The target is a response regulator transcription factor from Flavobacterium, and the binder is a 64-residue miniprotein.

Target sequence: MFKIALVDDHELFRKSLIFVLEQIETIEVVFDTNDGTLLLQYLQNNTVDLVLLDIQMPLMDGFTLCKKIKQLNTDIKILTVSQLTTKESIHQIFESGANGFFSKNSSTDSFKEAVLSMIEKDYYFDISLSDVVKEAMLWKATQNNDDQQINKDLLSPREKEIIFWSAKGLTCQQIADQLFISKRTVETHRKTIMDKTSCLNFIEVVVYGLKERIITLDDL

Starting design: MFRERFRERYREFRESASGRDSEEREELEWVFFLLQAGYEYAEENGGKNVEIAEELFEELDEEL

Predicted starting complex, target first:
């Protein structure tokens, strides 16, 4: 059972999401709230695999909440749900540590796919926003103030292959099949990549891959 | 039939000149789409939980 928590200030919207999500047999909604502080308290004592989070909550900045969730446990995946579509807002989502972004302007069929993609790939980008997302990733990749050394020896060839195929949208199982290794081995490689690059999520790994020229925007 | 009532109410929502801002309207539109998706799924699975869609629709109608 994949355990989901919801954070959104609109009660009817939350109830409607729960209704849709609970029809997926592999998913259990274990908590829902309109208050980010209640979520943080729940997370301290309870296992959650994915948080669905509305960035545009009036009581708490959703970007700040993302950062706090990742401070508690970097393994918790965050899919942000928002009407915001500017490059600045997409950049803030990436800096917050969120694993994915879903636009409320997209279809509900796409929403089920987004949630399943978070389970299978650790990230999701709304296809209707692909150009905006790609520009935000490129903009982030060119903002190099750090001497985060671009060390060509940091990642193994296999790790670079994992980044390449992940950026092309393959699931962990599909990458495993492509490379003739187990799904578990792919998952281990992805964790190692994030540790080596000091990334909070695989979205930041994709940005790293752009900086390192492991991938190009055309590969996305 | 629920589907006909639902479509008629959605049409009225789309046509109304409401005092709601664009963010509120988009979120309510999402509620309509979620209820439609959930109802169709429940129907395809033997009608289990169809009454949940009906209850949520009543809550939506009251909010409108």
């Amino acid at each position: 059972m994949f355990k989901i928590a919801l954070v959104d200030d609109h009660e009817l919207f939350r109830k409607s999401l729960i209704f849709v999500l609970e029809q997926i047999e592999t998913i259990e909604v274990v908590f829902d709230t309109n208050d980010g502080t209640l979520l943080l308290q729940y997370l301290q004592n309870n296992t959650v695999d994915l948080v669905l989070l509305d960035i545009q909550m009036p009581l708490m900045d959703g970007f700040t909440l993302c950062k706090k969730i990742k401070q508690l446990n970097t393994d918790i995946k965050i899919l942000t749900v928002s009407q915001l579509t500017t490059k600045e807002s997409i950049h803030q989502i990436f800096e917050s540590g969120a694993n994915g972004f879903f636009s409320k302007n997209s279809s509900t069929d796409s929403f089920k796919e987004a949630v399943l993609s978070m389970i299978e790939k650790d990230y999701y980008f709304d296809i209707s926003l692909s150009d905006v997302v790609k520009e935000a990733m490129l903009w982030k990749a060119t903002q190099n103030n750090d001497d985060q050394q671009i060390n060509k020896d940091l990642l193994s060839p296999r790790e670079k292959e994992i980044i390449f195929w992940s950026a092309k949208g393959l699931t962990c199982q599909q990458i495993a099949d492509q490379l003739f290794i187990s799904k578990r081995t792919v998952e281990t490689h992805r964790k190692t990549i994030m540790d080596k690059t000091s990334c909070l999520n695989f979205i930041e790994v994709v940005v790293y891959g752009l900086k390192e020229r492991i991938i190009t925007l055309d590969d996305l | 039939m629920f589907r006909e009532r639902f479509r008629e109410r959605y049409r009225e929502f789309r046509e109304s000149a409401s005092g709601r801002d664009s963010e509120e309207r988009e979120e309510l539109e999402w509620v309509f789409f979620l209820l439609q998706a959930g109802y169709e799924y429940a129907e395809e699975n033997g009608g289990k939980n169809v009454e949940i869609a009906e209850e949520l629709f009543e809550e939506l109608d009251e909010e409108l």

Every structure and every binding effect described here comes from computation; nothing was measured in a lab.

## Trial 1: W30F

Problem: W30 sits on the binder's second helix. It packs on the target's F13, F102, K104, T108 and F111, and its side chain hydrogen-bonds to the backbone of K104 and S106. The mutation W30F keeps an aromatic ring but gives up the group that makes those bonds. Does the ring alone suffice?

Solution: Computed binding stays about level, so the working design is still the starting one. F30 keeps F13, F102, T108 and F111 and adds S106 and S107, while both hydrogen bonds disappear. The binder's E27 also gains one to the target's H10. Perhaps ring packing supplies most of what this spot offers.

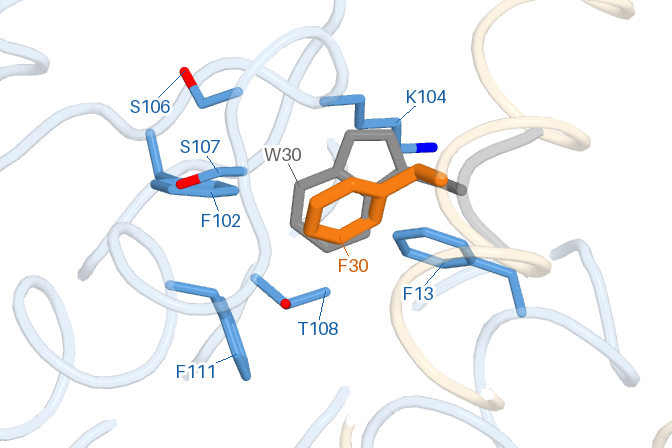
W30F, with the old side chain in gray, the new one in orange and the target's F13, F102, K104, S106, S107, T108 and F111 in blue. Only one of the repeated predictions is pictured each time, with dashes for its possible hydrogen bonds; only those that persist from model to model count as bonds in the text.

## Trial 2: E23N + V31I + Y41F + L56F

Problem: Three of these residues are on helix 2. E23 makes a backbone hydrogen bond to the target's Q83, V31 packs on L12 and F13, and Y41 packs on Q23 while its side chain bonds to that residue's backbone. On helix 3, L56 packs on L12, K15 and F19. Can all four change together?

Solution: Computed binding goes down steeply, and the working design is unchanged. The model no longer places the binder reliably on the target, so there are no new contacts to read. Nothing here separates the four mutations, and the cause stays open.

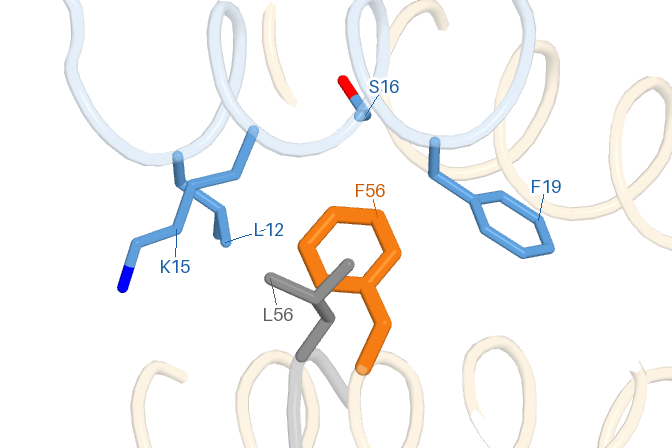
L56F beside the target's L12, K15, S16 and F19.

## Trial 3: L35F + Y39I

Problem: Both residues are on helix 2, at the edge of the contact area. L35 comes only lightly near the target's S16 and F19, and Y39 grazes F19. Does a bigger ring at 35, with a smaller aliphatic group at 39, improve the fit?

Solution: It does not: computed binding drops a long way, and the working design stays put. Again the predicted placement is too uncertain to give contacts. The old contacts were so slight that they do not explain a fall this large.

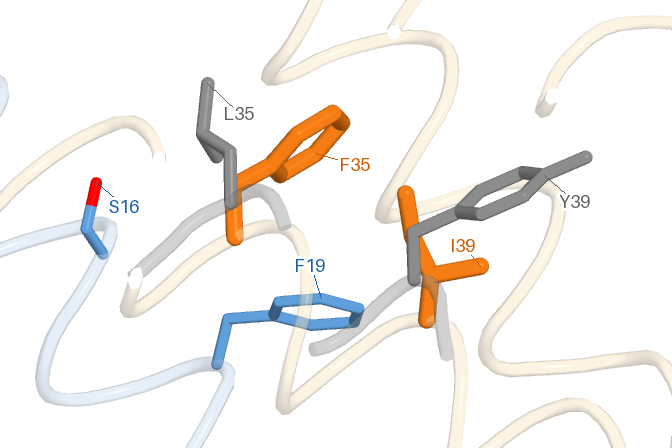
L35F and Y39I near the target's S16 and F19.

## Trial 4: Y41M

Problem: Y41, near the end of helix 2, packs on the target's Q23, and its side chain hydrogen-bonds to the Q23 backbone. Methionine cannot replace that bond, but it is flexible and nonpolar. Which matters more here?

Solution: Computed binding goes up, and Y41M joins the working design. M41 packs on Q23 and also on K112, with the hydrogen bond gone. A likely reason is that a flexible, nonpolar chain can lie against the carbon-rich parts of both target residues.

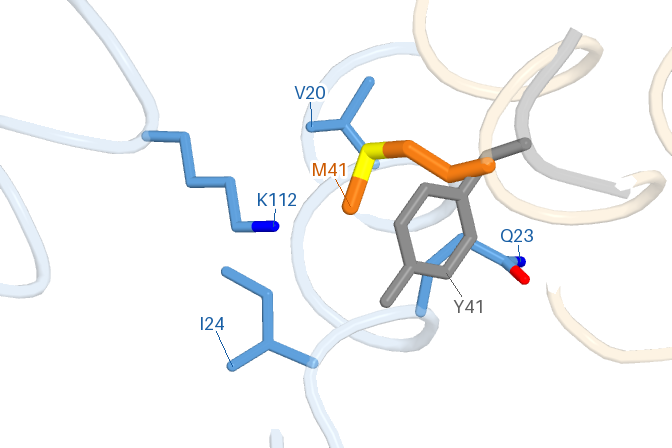
Y41M with the target's V20, Q23, I24 and K112.

## Trial 5: V31A + A42V

Problem: On helix 2, V31 packs on the target's L12 and F13, while A42 lies lightly against F19 and Q23. This pair of mutations trims the first side chain and enlarges the second. Does the exchange pay?

Solution: Computed binding falls heavily, and the working design keeps V31 and A42. No dependable pose remains to show the new contacts. Alanine has less nonpolar surface to offer L12 and F13, which may contribute, though A42V could be equally responsible.

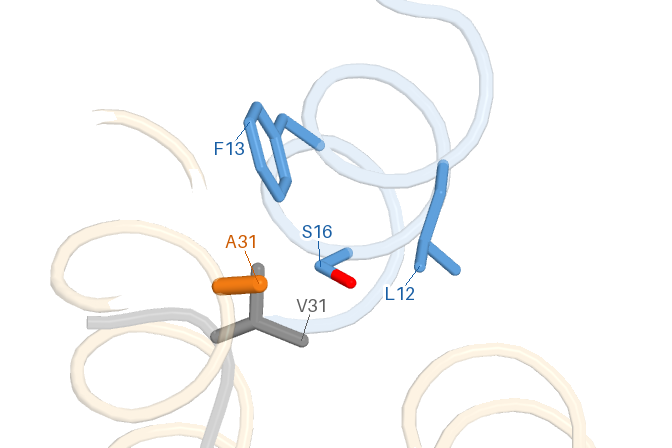
V31A facing the target's L12, F13 and S16.

## Trial 6: L56N + E63L

Problem: Both residues are on helix 3. L56 packs on the target's K15 and F19, and E63 packs on L12. One mutation brings in a polar side chain, the other a nonpolar one. How does the target take the swap?

Solution: Computed binding goes down, by a clear but not drastic amount, and the working design stays. N56 packs on L12 instead of K15 and F19, and L63 only brushes L12. Elsewhere, A42 packs on F19 and N45 forms hydrogen bonds to Q23, but E27 loses F13. Asparagine's polarity probably suits F19 poorly, though the two mutations are not separated.

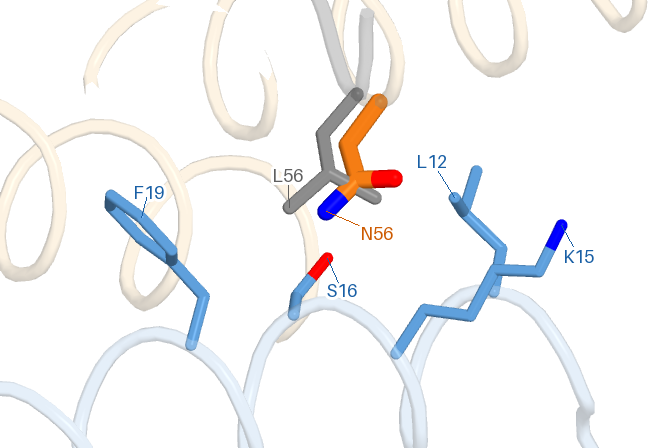
L56N with the target's L12, K15, S16 and F19.

## Trial 7: E26Q + L35F + Y39Q + I52S

Problem: On helix 2, E26 packs on and hydrogen-bonds to the target's Q83, while L35 is lightly in touch with S16 and F19, and Y39 with F19. On helix 3, I52 packs on F19. What happens when all four change?

Solution: Computed binding sinks far below the working design, which is kept. Q26 now bonds to N105, F35 packs on F19, and Q39 still only grazes it. S52 has no lasting contact with the target. W30 and N45 gain hydrogen bonds to the target's backbone and E59 packs on K15, while E27 moves away from D8 and F13. Serine is small and polar, so losing I52's cover over F19 may be part of the cost.

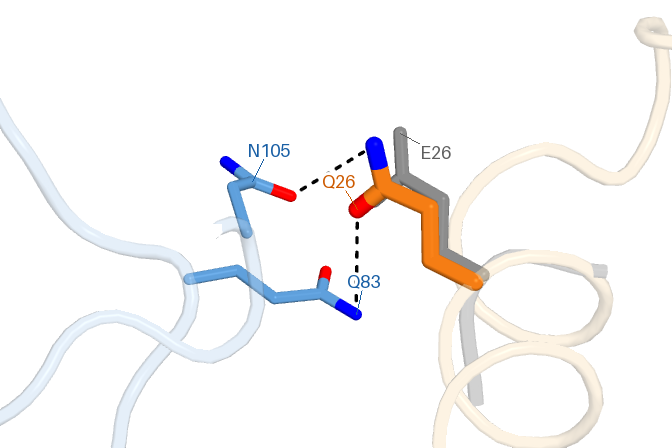
E26Q with the target's Q83 and N105.

## Trial 8: L35S + M41S + L60I + E63L

Problem: L35 lies lightly by the target's S16 and F19, and M41 packs on Q23 and K112, both from helix 2. On helix 3, L60 and E63 pack on L12. Two serines, an isoleucine and a leucine go in. Does the interface hold?

Solution: Computed binding goes down by a large margin, leaving the working design as it was. The binder has no trustworthy predicted position, so its contacts cannot be compared. Serine at 35 and 41 removes nonpolar surface, a plausible factor that this combination cannot isolate.

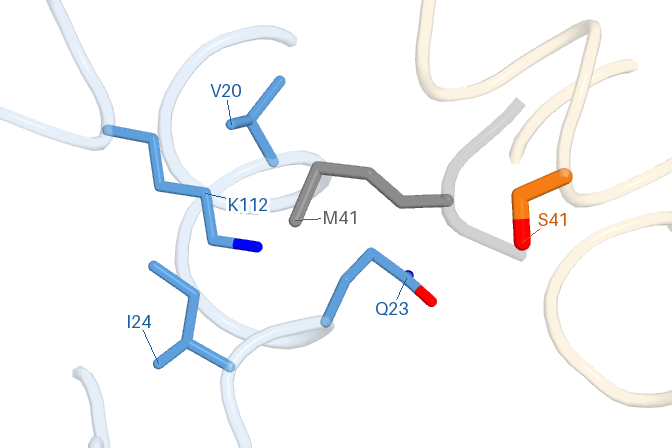
M41S laid onto the pose of the working design, with the target's V20, Q23, I24 and K112.

## Trial 9: E23Q + L34R + L35F + A37Q

Problem: All four residues are on helix 2. L34 packs on the target's F13, S16, L17, V20 and T108, and A37 packs on T108. E23 is only loosely near Q83, as L35 is near S16 and F19. Can this face take a positive charge and more polar groups?

Solution: The answer is a large loss in computed binding, and the working design survives unchanged. The pose is lost too. An arginine's charge is probably unwelcome where L34 met F13, L17 and V20, but three other mutations came with it.

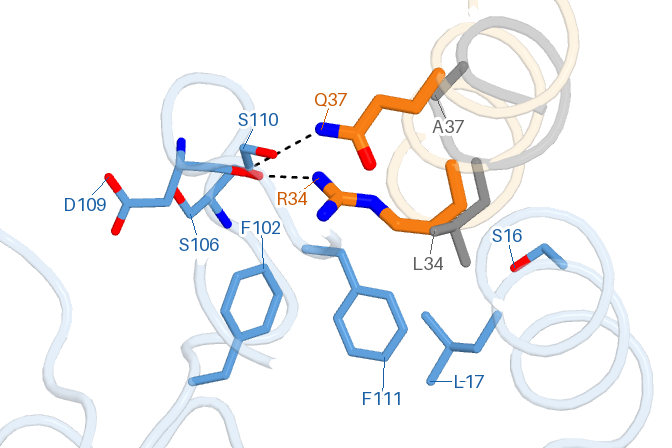
L34R and A37Q with the target's S16, L17, F102, S106, D109, S110 and F111.

## Trial 10: F33W + N45S + A53G + E59I

Problem: F33 on helix 2 packs on the target's T108. N45, in the loop after it, has no steady contact. On helix 3, A53 packs on F19 and E59 forms a salt bridge with K15. Is there gain in changing all four?

Solution: Computed binding goes down a great deal, and none of the four is carried forward. W33 still packs on T108, S45 comes near Q23, and G53 holds F19 more weakly. I59 packs on L12 and K15 without the salt bridge. L35 and Y39 gain packing on F19, and L56 on S16. Losing the charge pairing with K15 may hurt, but the remaining contacts do not account for the size of the drop.

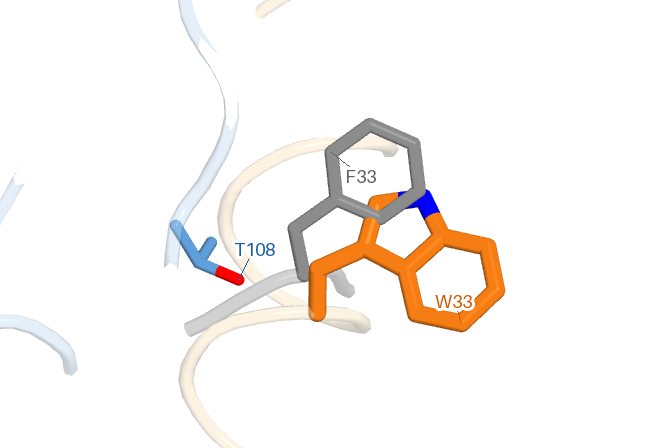
F33W against the target's T108.

## Trial 11: L34Q + G38M

Problem: On helix 2, L34 packs on the target's F13, S16, L17, V20 and T108. One turn along, G38 lies close to F19, V20 and Q23. Glutamine is similar in length to leucine but polar, and methionine is far larger than glycine. Will the helix still sit well?

Solution: Computed binding declines severely, so L34 and G38 remain. No reliable pose is left to inspect. A polar amide is likely a poor partner for F13, L17 and V20, although the bulk added at 38 could matter as much.

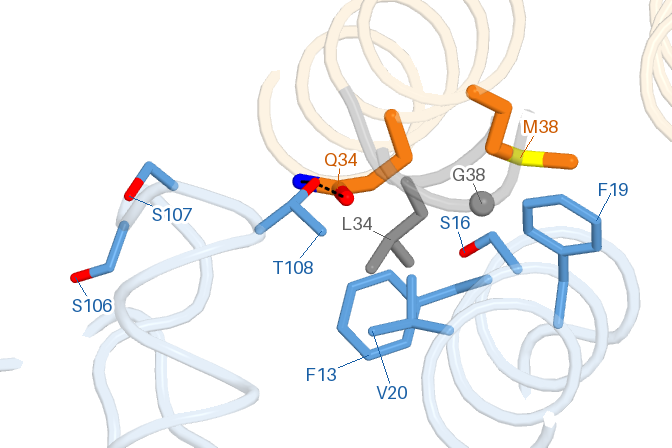
L34Q and G38M with the target's F13, S16, F19, V20, S106, S107 and T108.

## Trial 12: M41Y + N49P

Problem: M41 packs on the target's Q23 and K112. N49, in the loop before helix 3, lightly touches F19 and Q23. M41Y restores the starting residue, and N49P puts a rigid proline in the loop. How do they fare together?

Solution: Computed binding goes down sharply, and the working design keeps M41 and N49. Y41 recovers its hydrogen bond to the Q23 backbone and its packing on Q23, but not K112, while P49 loses touch with the target. Undoing Y41M should cost something. The larger fall here hints that the proline hurts as well, though it was never tried alone.

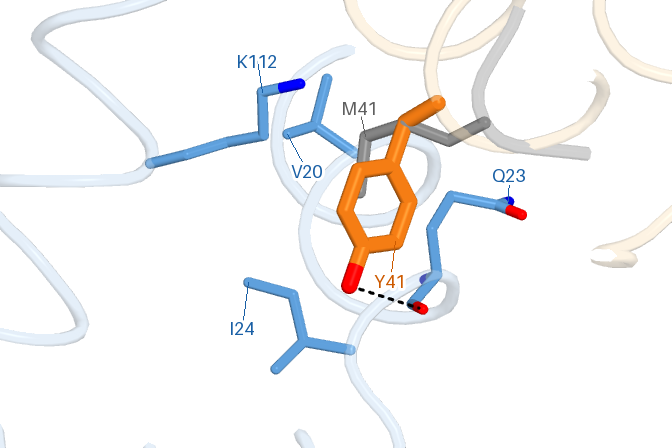
M41Y with the target's V20, Q23, I24 and K112.

## Trial 13: N45E

Problem: N45 sits in the loop after helix 2 and has no steady contact with the target. Does a negative charge there change anything?

Solution: Hardly: computed binding is about the same, and the working design stays. E45 ends up close to the target's E25, which carries the same charge. Any repulsion is apparently small or offset elsewhere.

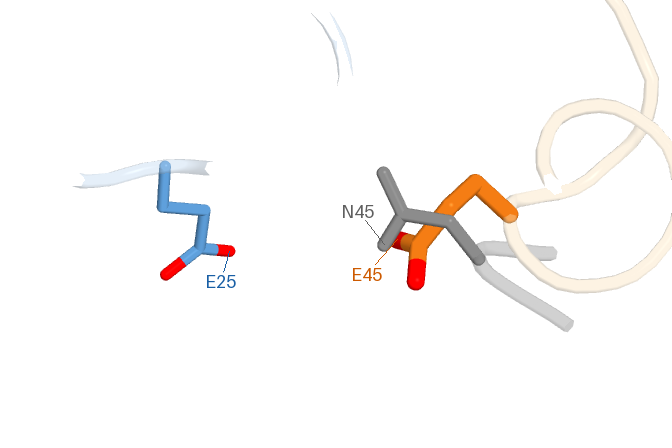
N45E near the target's E25.

## Trial 14: E26I + E27T

Problem: These neighbors are on helix 2. E26 packs on and hydrogen-bonds to the target's Q83. E27 packs on H10 and F13 and forms a salt bridge with K104, but lies near the like-charged D8. Is it worth giving up both negative charges?

Solution: Computed binding goes up, and both mutations enter the working design. I26 packs on Q83 and K104, T27 keeps H10 and F13, and E23 now packs on Q83. The salt bridge is gone, but so is the repulsion from D8, which may more than compensate. The two mutations' shares cannot be told apart.

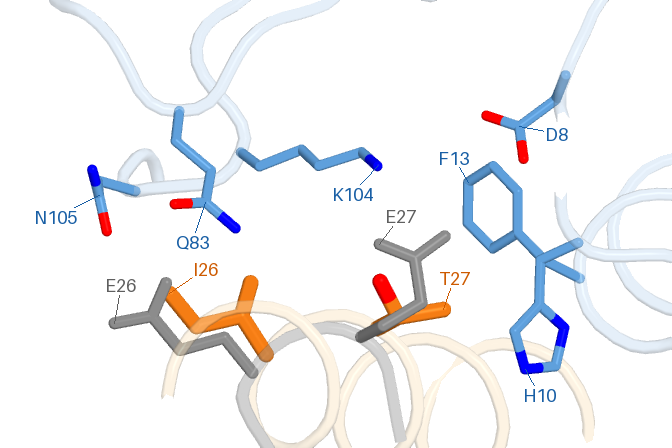
E26I and E27T with the target's D8, H10, F13, Q83, K104 and N105.

## Trial 15: L34R + L60I

Problem: In the updated working design, L34 on helix 2 packs on the target's F13, S16, L17 and V20, and L60 on helix 3 packs on L12. With two negative charges gone from helix 2, is arginine at 34 any easier to accept?

Solution: No. Computed binding plunges, the predicted pose falls apart, and the working design is kept. The likeliest reason is again a charge set among nonpolar target residues, with L60I as a possible contributor.

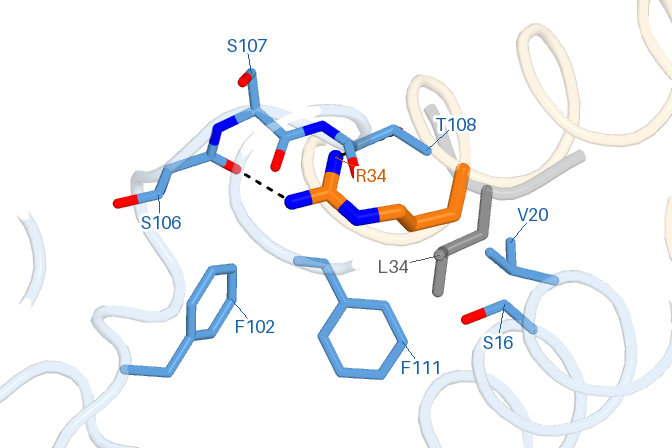
L34R with the target's S16, V20, F102, S106, S107, T108 and F111.

## Trial 16: S22L + T27H + A42N + E63M

Problem: On helix 2, S22 just reaches the target's Q83, T27 packs on H10 and F13, and A42 makes a backbone hydrogen bond to Q23. On helix 3, E63 hydrogen-bonds to H10. Do larger side chains at all four positions help?

Solution: Computed binding goes down, plainly though not drastically, and the working design holds. H27 still packs on H10 and F13, and N42 keeps its backbone bond. L22 loses its contact, E23 stops packing on Q83, and M63 packs on L12 in place of the bond to H10. That lost bond may explain part of the decline, but the mutations are not separated.

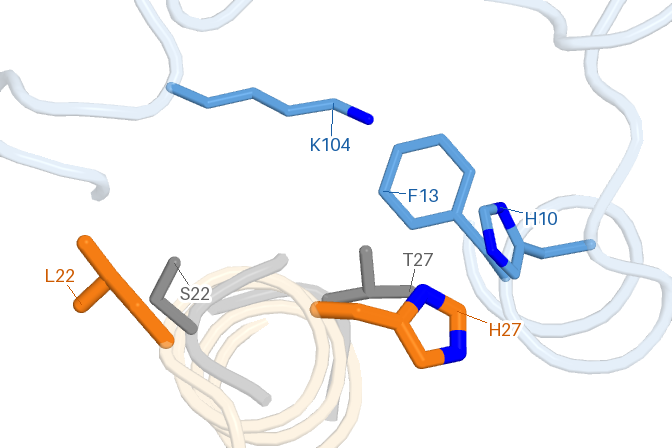
S22L and T27H with the target's H10, F13 and K104.

## Trial 17: W30M

Problem: W30 packs on the target's F13, F102, K104, T108 and F111, and its side chain hydrogen-bonds to the K104 backbone. Methionine is nonpolar but has no ring. Can it stand in?

Solution: Computed binding barely moves, so W30 stays. M30 packs only on F13, F102 and T108. Around it, I26 gains N105, T27 bonds to Q83 and L34 packs on T108, while F33 loses T108 and G38 and A42 lose their backbone bonds to Q23. The gains and losses may roughly cancel.

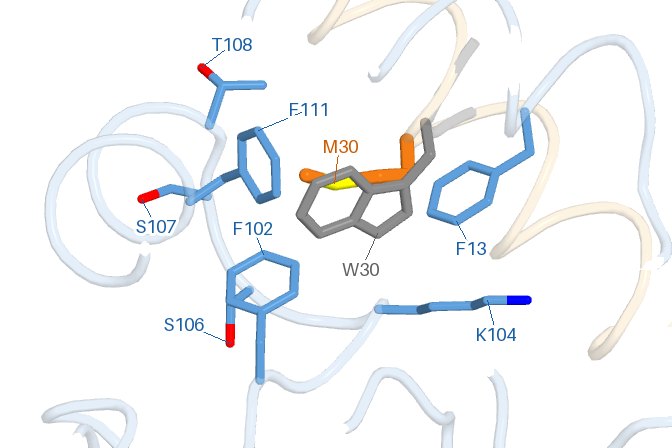
W30M with the target's F13, F102, K104, S106, S107, T108 and F111.

## Trial 18: W30F + V31I + F33N + A37M

Problem: All four residues are on helix 2. W30 has the contacts just described, V31 packs on the target's L12 and F13, F33 packs on T108 and D109, and A37 has no steady contact. Can this face be reworked in one step?

Solution: Computed binding goes up, and all four mutations are carried forward. F30 keeps all five packing partners without the hydrogen bond, I31 keeps L12 and F13, and N33 keeps only T108. M37 now packs on V20 and T108. I26 also reaches N105, T27 bonds to K104, and L34 packs on T108. The new nonpolar reach of M37 is a likely help, but no single mutation can claim the gain.

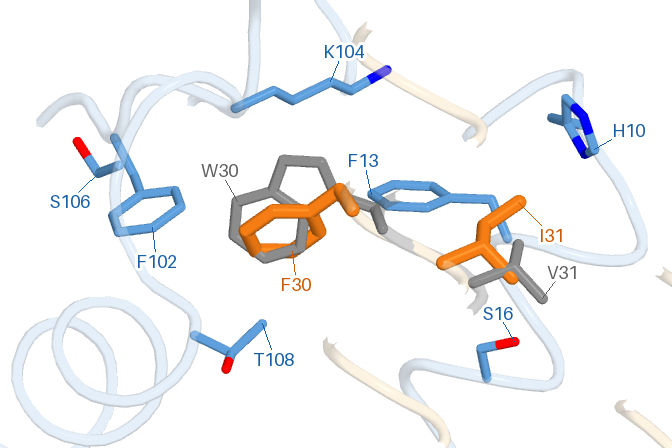
W30F and V31I with the target's H10, F13, S16, F102, K104, S106 and T108.

## The final design

The design from trial 18 is the best overall, and it is predicted to bind far better than the start. It carries E26I, E27T, W30F, V31I, F33N, A37M and Y41M.

Final design: MFRERFRERYREFRESASGRDSEERITLEFIFNLLQMGYEMAEENGGKNVEIAEELFEELDEEL

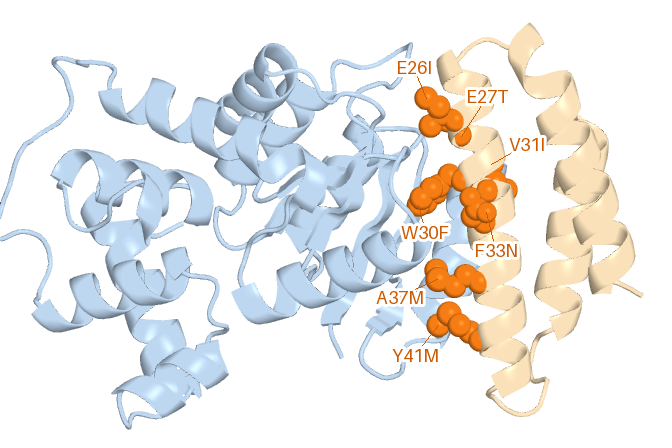
The whole final complex, with the target in pale blue, the binder in pale orange and the side chains that differ from the start as orange spheres.

## What this target wants from a binder

The predictions favor a mostly nonpolar helix 2 laid over the target's F13, L17, V20, F102 and F111. Position 34 is its center and should stay leucine: every trial with arginine or glutamine there falls far, though always with other mutations present. Position 30 needs a sizeable nonpolar side chain, and tryptophan, phenylalanine and methionine score about alike when swapped alone. Position 31 suits valine or isoleucine against L12 and F13, while alanine appears only in a failed pair.

At 41, methionine beats tyrosine in the one clean comparison. Methionine at 37, and isoleucine and threonine at 26 and 27, come with gains, but only in groups. Easing negative charge near D8 is a reasonable aim, not a proven rule.

Helix 3 is best left as it is: I52, A53 and L56 cover F19, L60 packs on L12, and E59 pairs with K15. Every trial that changes one of them loses, though never with a single mutation. What to avoid, then, is charge or polarity at 34, and small or polar replacements where the binder covers F19. Bulk at G38 and proline at 49 are also best avoided, with less certainty, since each was tried only once and in company.